Student: How can a small helical protein grip a sheet whose hydrophobic patches are hemmed in by charges of both signs? That is the problem posed by this site on phosphatidylinositol-4-phosphate 5-kinase from Simkania.

The target, possibly a single domain, is: MQEYYDDGSLLSDCSYEDGKLHGLSRFFSLKGLCLSETRFLHGKREGEAKKWDLQGDLVSIERYKGGVLHGKQEYYYPNGTLKSELHYKRGKLHGSARLFWPDGTQKRACEFIEGKETCPVA

The starting minibinder is: MSLSKIKRRLRYYKREALKKGVSESDFLEVEQYFWEVYKQEGDAEKLFRNLRATLEMKFDAPVEPYSENQ

Modelled complex:
């Protein structure tokens, strides 16, 4: 199903099955740049979801399972370097999480279990 | 936790996140995601713990934990 801006340019292109989002959904700027690309399985986010800014640069790659974040999430600075890398399990931070400076050096690193930062046991 | 208590705590985190430079549109996504996970699991305390960690690690926006004594 396609939706349009007032000037007739494409706003969105979303696939459906049985009245629910299923397959790819894309959203576009007035100038035709793809701003987001999301995968759905029977109405829930599933697999990779990408977002771009108005300059066409990648902002994020998120990964979903059953409608919630699962696995590795990647976020980028405008210069194309990794800003943060997070790991989720069943919708909550779980595993390593790293924040970086724009020059690529590590600013902060944490380990999480269900959103709670953990301390190493001696 | 009651729905009214959840909404009050979300308003706190929104206010604090905006002070740290998180845009209104970015926080709207954080809030929408909170409700999406809440519908599946219903454990608000874990979700607020995760929301705070997300603000810190995704947006470089560390925020003090909500306190009932504020």
């Amino acid at each position: 199903m396609q939706e349009y801006y007032d000037d007739g340019s494409l706003l969105s292109d979303c696939s459906y099955e049985d009245g629910k989002l299923h397959g790819l959904s894309r959203f576009f700027s007035l100038k035709g740049l793809c701003l987001s690309e999301t995968r759905f399985l029977h109405g829930k986010r599933e697999g990779e979801a990408k977002k771009w800014d108005l300059q066409g640069d990648l902002v994020s790659i998120e990964r979903y399972k059953g409608g919630v974040l699962h696995g590795k999430q990647e976020y980028y600075y405008p210069n194309g370097t990794l800003k943060s890398e997070l790991h989720y399990k069943r919708g909550k931070l779980h595993g390593s999480a790293r924040l970086f400076w724009p020059d690529g050096t590590q600013k902060r690193a944490c380990e999480f279990i269900e959103g709670k930062e953990t301390c190493p046991v001696a | 936790m009651s729905l009214s208590k959840i909404k009050r705590r979300l308003r706190y985190y929104k206010r604090e996140a905006l002070k740290k430079g998180v845009s209104e549109s970015d926080f709207l996504e954080v809030e929408q995601y909170f409700w999406e996970v809440y519908k599946q699991e219903g454990d608000a305390e874990k979700l607020f713990r995760n929301l705070r960690a997300t603000l810190e690690m995704k947006f470089d926006a560390p925020v003090e934990p909500y306190s009932e004594n504020q």

Tutor: Covering nonpolar surface also takes water away from nearby polar groups, which then need partners. Every binding effect and structure we discuss comes from computer prediction, not from laboratory measurement.

Student: Consider Q40R with M57A in the binder. Do they raise, lower or preserve binding?

Tutor: They sharply lower predicted binding. M57, on helix 3, lies against the target's A97, R98, R108, C110 and F112; alanine gives these up, contacting S84 and L86 instead. On helix 2, R40 keeps the hydrogen bond to target G66's backbone but brings positive charge near target K44. Either edit could be responsible.

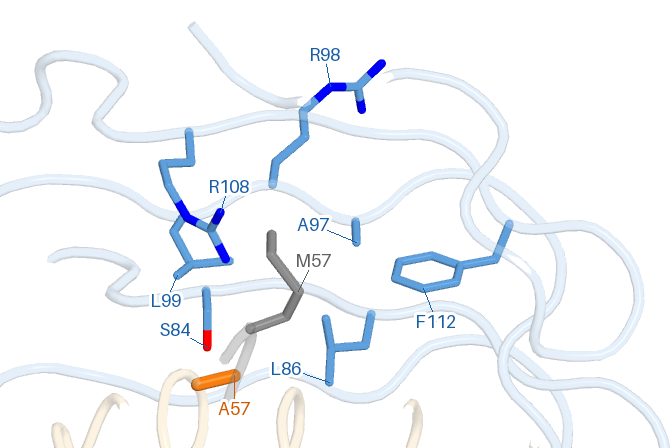
M57A, with the old side chain gray, the new one orange, and target residues including L86, A97, R108 and F112 blue. The close-ups each come from a single predicted structure, whose polar contacts are dashed; only those that persist from model to model count as bonds in the text.

Student: Rate D43N with E56K: helps, hurts or neutral?

Tutor: Helps, by prediction. Loop position 43 has no lasting target contact either way. On helix 3, position 56 trades a salt bridge with target R108 for one with E117, while still resting against R108 and adding a backbone hydrogen bond to it. That may explain the gain, though neither edit is isolated. Both enter the parent sequence, the best design so far, on which new candidates are built.

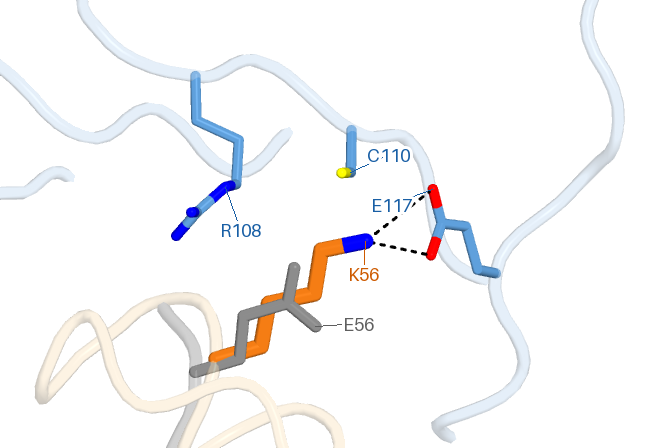
E56K beside target R108, C110 and E117.

Student: If we make E41I and M57I, do we lose affinity?

Tutor: Yes, predicted affinity falls steeply, and no reliable binding arrangement emerges. Isoleucine cannot keep the salt bridge from helix 2's E41 to target K92, and its branched shape may suit methionine's patch poorly. We cannot separate those effects.

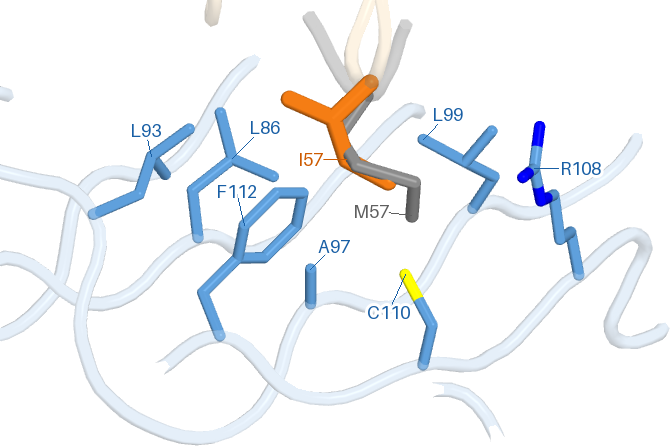
M57I among target residues including A97, R108, C110 and F112.

Student: Does the candidate with Y33A and M57E hold on more tightly?

Tutor: Seemingly not; its modelled grip loosens greatly, and its placement is uncertain. Alanine removes the helix 2 tyrosine that contacts target L69 and G91, while glutamate puts charge into M57's largely nonpolar patch. Both are plausible costs.

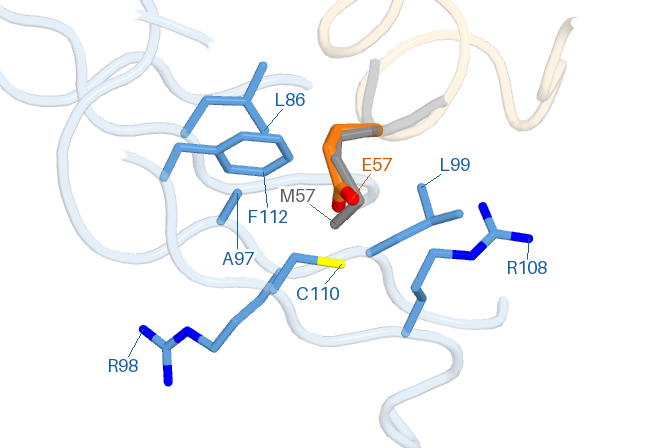
M57E laid onto the parent's pose, near target A97, R108, C110 and F112.

Student: Consider Y33W. Does it raise, lower or preserve binding?

Tutor: It roughly preserves predicted binding. Tyrosine's hydrogen bonds to the backbone of target L69 and G91 disappear, but tryptophan lies against E62 and L69 and hydrogen-bonds to Y64. The exchange appears about even, and the parent sequence stays.

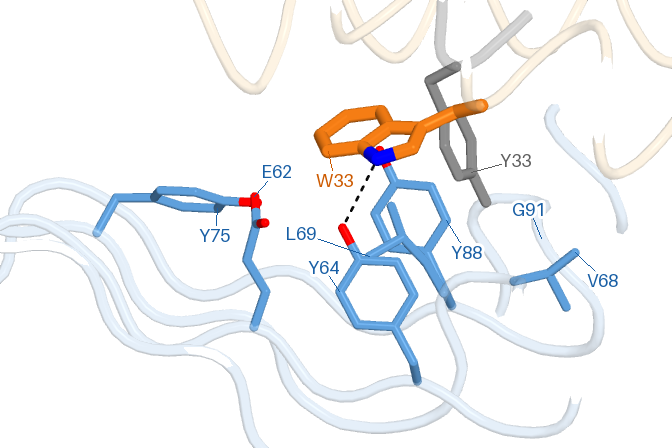
Y33W with target E62, Y64, L69 and G91.

Student: How would you rate L47F: helpful, harmful or neutral?

Tutor: Very harmful, in the prediction. L47, on helix 3, rests against target K92, whose long side chain offers a nonpolar stem. Phenylalanine makes no stable contact, and binder Q40 loses its bond to target G66. Perhaps the rigid ring cannot fit where leucine does.

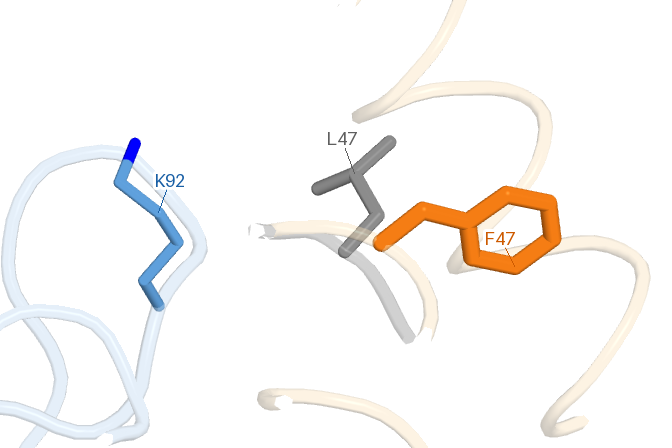
L47F beside target K92.

Student: If we make D60K, do we lose affinity?

Tutor: Yes, computed affinity drops greatly, with no dependable bound structure. D60, in the loop after helix 3, touches target L99 and forms salt bridges with K107 and R108. Lysine would presumably be repelled by those positive partners.

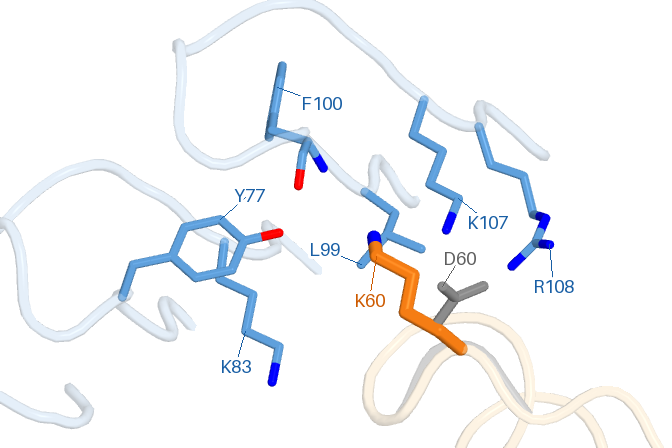
D60K laid onto the parent's pose, near target K83, L99, K107 and R108.

Student: Does the E41D candidate hold the target more tightly?

Tutor: Seemingly not; its predicted grip loosens. Aspartate retains the salt bridge to target K92, and binder K46 gains packing against target E114, so the contacts do not explain the loss. The shorter reach may make the bridge less favorable.

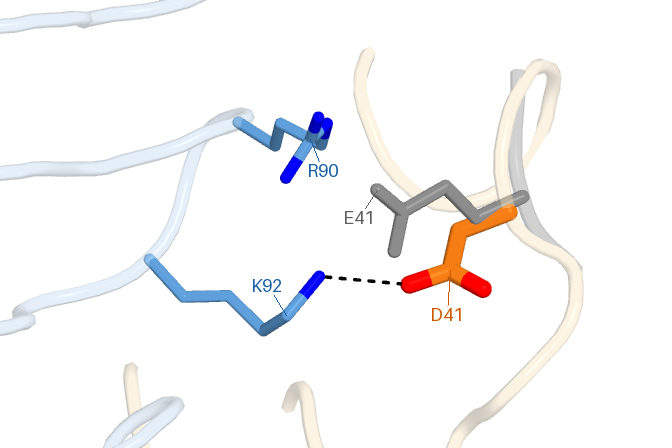
E41D with target R90 and K92.

Student: Consider T54M. Is binding raised, lowered or preserved?

Tutor: Predicted binding is much lower. T54, on helix 3, hydrogen-bonds to target Y88. Methionine lacks the hydroxyl and only grazes Y88 and L93, so it appears to surrender a polar contact for little packing in return.

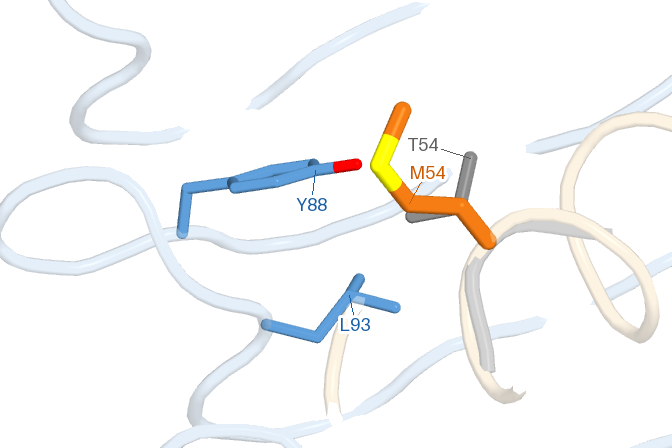
T54M beside target Y88 and L93.

Student: Rate K56Y with D60E: helps, hurts or neutral?

Tutor: Hurts, as modelled. Tyrosine still leans on target R108 but loses the backbone hydrogen bond there and the bridge to E117. E60 keeps the bridge to target K107 but not R108. Weaker charge pairing at either position could account for it.

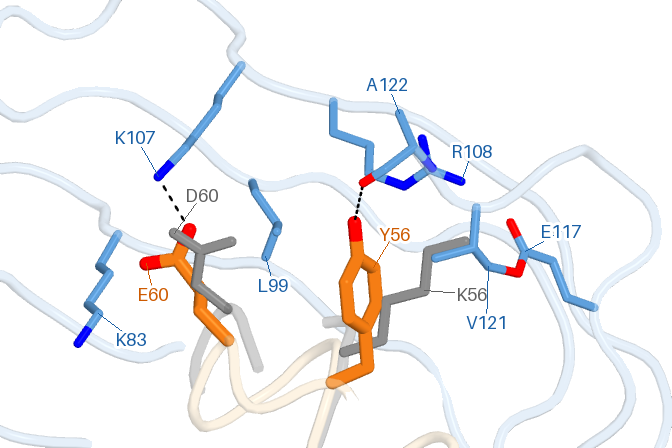
K56Y and D60E with target L99, K107, R108 and E117.

Student: Would V37G cost us affinity?

Tutor: Yes, expected affinity falls. V37, on helix 2, nestles against target V68, which glycine scarcely reaches. Binder Y33 also loses its bonds to the target backbone, although some new contacts form. Lost packing and glycine's tendency to loosen helices may both contribute.

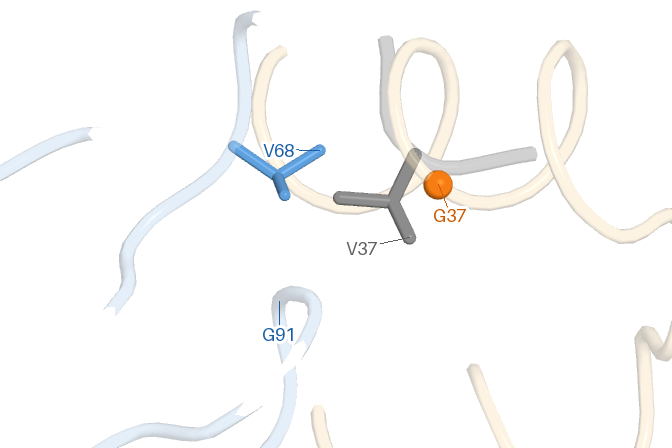
V37G near target V68 and G91.

Student: Does the D60G candidate hold on more tightly?

Tutor: Apparently not; its computed hold is far weaker. Glycine keeps none of aspartate's contacts with target L99, K107 and R108, and binder K56 lets go of R108 too. This suggests that removing the acid is costly even without adding a repelling charge.

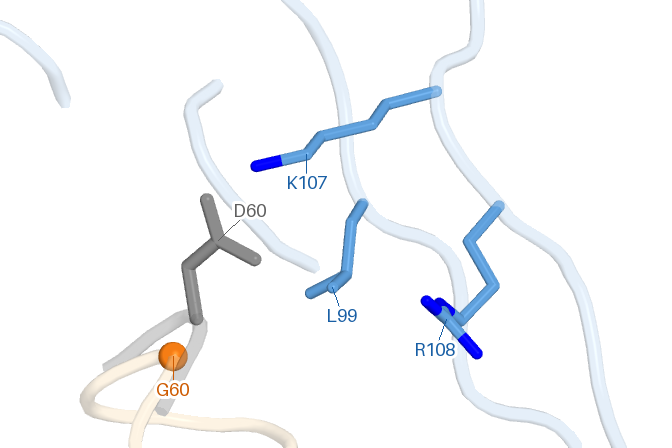
D60G with target L99, K107 and R108.

Student: Consider D60M. Does it raise, lower or preserve binding?

Tutor: It lowers predicted binding greatly. Methionine settles against target K83, leaving the K107 and R108 bridges unmade. Nonpolar bulk seems no substitute for negative charge here.

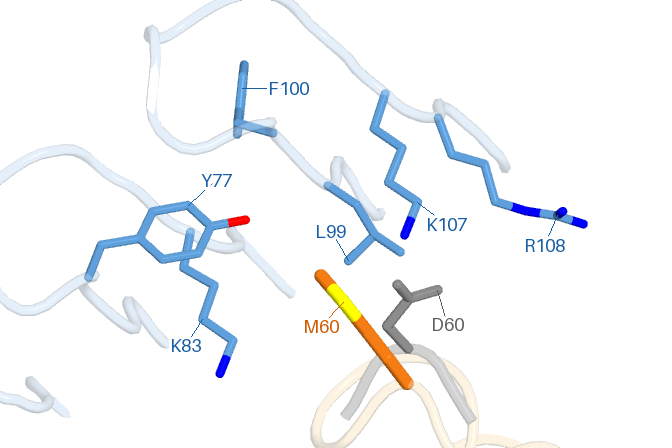
D60M near target K83, L99, K107 and R108.

Student: Rate E36T with K58Y: helpful, harmful or neutral?

Tutor: Predicted to be very harmful, and the binder cannot be placed with confidence. In the parent sequence, E36 on helix 2 only brushes target G67, whereas K58 on helix 3 pairs with target E62 and lies against Y75. Losing that salt bridge is a plausible cause, but threonine could also disturb its helix.

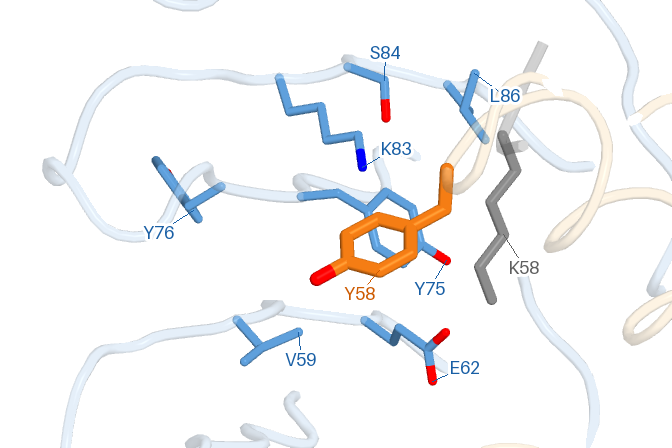
K58Y with target E62, Y75 and L86.

Student: If we make Y33Q, do we lose affinity?

Tutor: No, predicted affinity rises. Glutamine keeps contact with target L69 while giving up tyrosine's backbone hydrogen bonds. Binder E36, V37 and K46 gain packing against target V68, G91 and K92, respectively, though K56 loses contact with R108. A slimmer side chain may let helix 2 settle better. Y33Q joins the parent sequence.

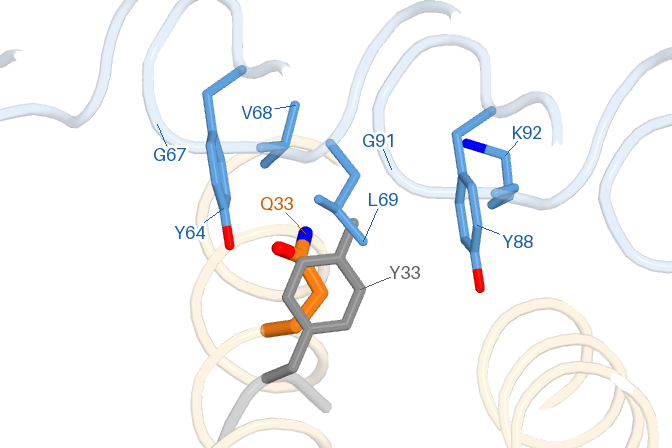
Y33Q among target Y64, V68, L69 and G91.

Student: Does the N50E candidate grip more tightly?

Tutor: Seemingly not; its modelled grip is much looser. N50, on helix 3, hydrogen-bonds to the backbone of target G91 and L93. Glutamate keeps only the L93 bond, and neighboring binder residues lose contacts with target K92 and E114. Asparagine can both donate and accept hydrogen bonds, whereas charged glutamate only accepts, which probably suits this backbone less well.

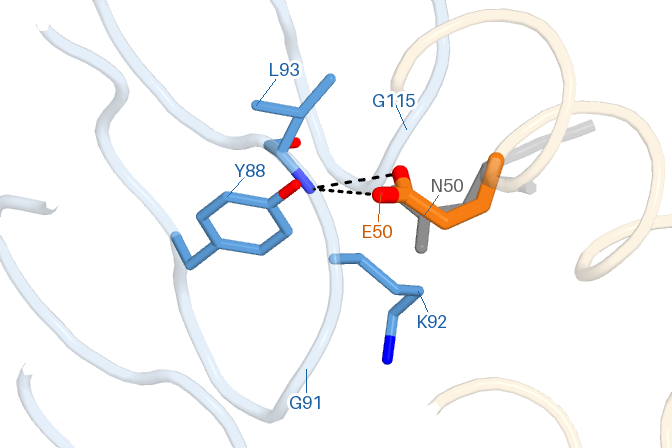
N50E beside target G91, K92, L93 and G115.

Student: Consider E29W with K58M. Is binding raised, lowered or preserved?

Tutor: Greatly lowered, by prediction. On helix 2, W29 meets target Y64 and L69, while M58 lies against target Y75, L86 and Y88. But E29's salt bridge to target K51 goes, as does K58's to E62. The added packing apparently fails to repay the lost charge pairing, though neither edit can be singled out.

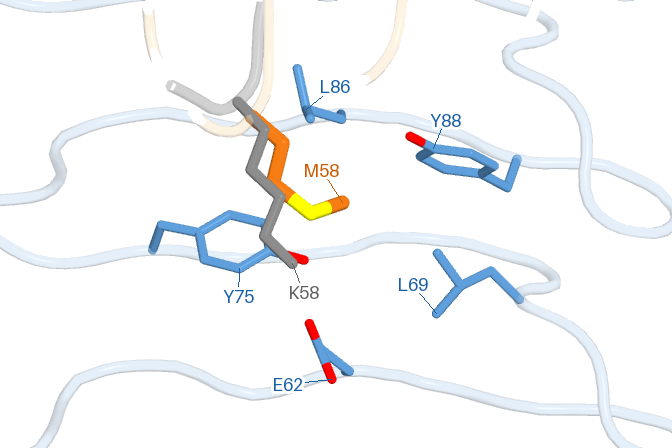
K58M with target E62, Y75, L86 and Y88.

Student: Rate K58R: helps, hurts or neutral?

Tutor: Helps, in the prediction. Arginine preserves the bridge to target E62 and the contact with Y75; its broad, flat charged group may serve both better. Elsewhere, binder Q33 gains a hydrogen bond to target Y64, K56 returns to target R108, and M57 exchanges target L86 and L99 for R98. K58R enters the parent sequence.

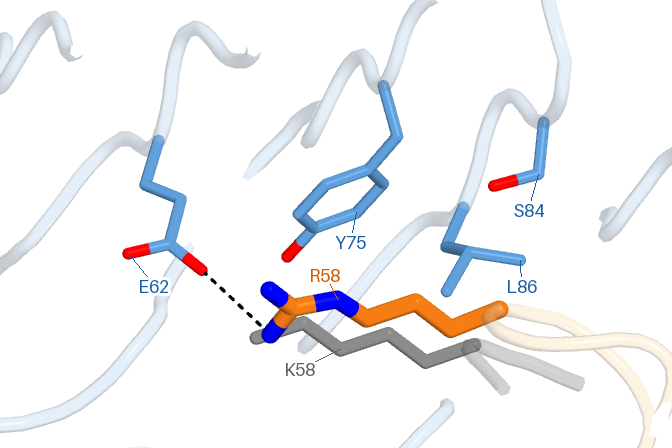
K58R beside target E62, Y75, S84 and L86.

Student: If we make F59Q, do we lose affinity?

Tutor: Yes, predicted affinity falls a long way. F59, on helix 3, merely skims target K83, and glutamine has no lasting contact, so direct interactions explain little. Binder K56, M57 and D60 each lose some packing, suggesting that phenylalanine may help position this segment.

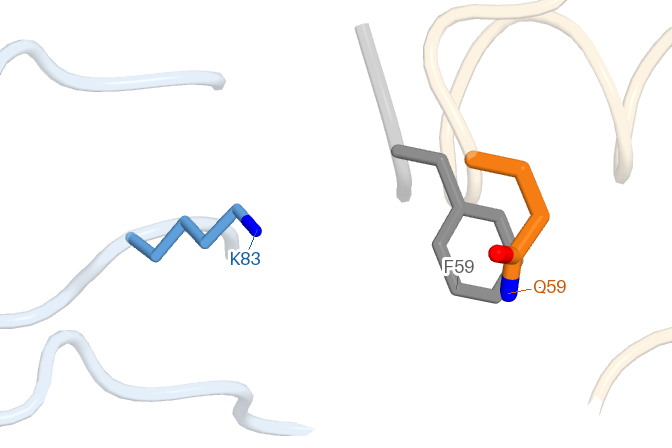
F59Q near target K83.

Student: Which design comes out best overall?

Tutor: The one carrying Y33Q, D43N, E56K and K58R. It is predicted to bind far better than the start, with a confidently modelled interface.

Its sequence is: MSLSKIKRRLRYYKREALKKGVSESDFLEVEQQFWEVYKQEGNAEKLFRNLRATLKMRFDAPVEPYSENQ

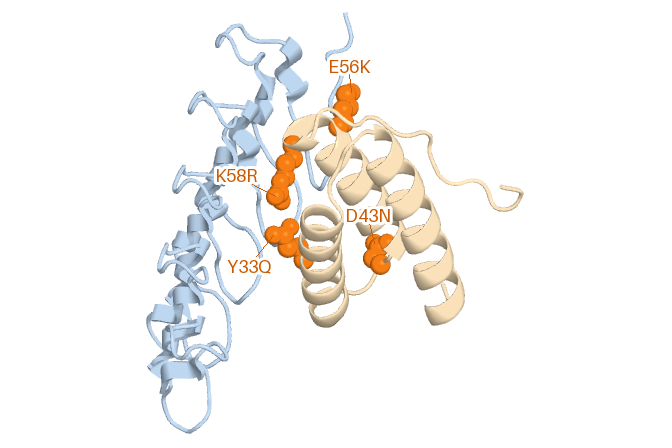
The whole final complex, with the target pale blue, the binder pale orange, and side chains that differ from the start as orange spheres.

Student: What does this target want from a binder?

Tutor: The predictions favor well-fitted packing surrounded by matched charges. On the binder, that means aspartate at 60 for target K107 and R108, arginine at 58 for E62 and Y75, and glutamate rather than aspartate at 41 for R90 and K92. Binder E29 and K56 pair with target K51 and E117, though their evidence comes only from combined edits.

They also favor small, neutral hydrogen-bonding groups on helix 3: N50 for the target backbone and T54 for target Y88. Binder V37 and L47 supply aliphatic packing, and M57 covers the patch around target A97, C110 and F112. Every candidate replacing that methionine fares far worse, but each carries another edit. Position 33 accepts either tyrosine or tryptophan and does better with glutamine, while F59 is worth keeping despite its slight contact.

The predictions argue against removing the acid at 60, charging 50, enlarging 47 or 54, placing glycine at 37, and exchanging salt bridges for hydrophobic bulk.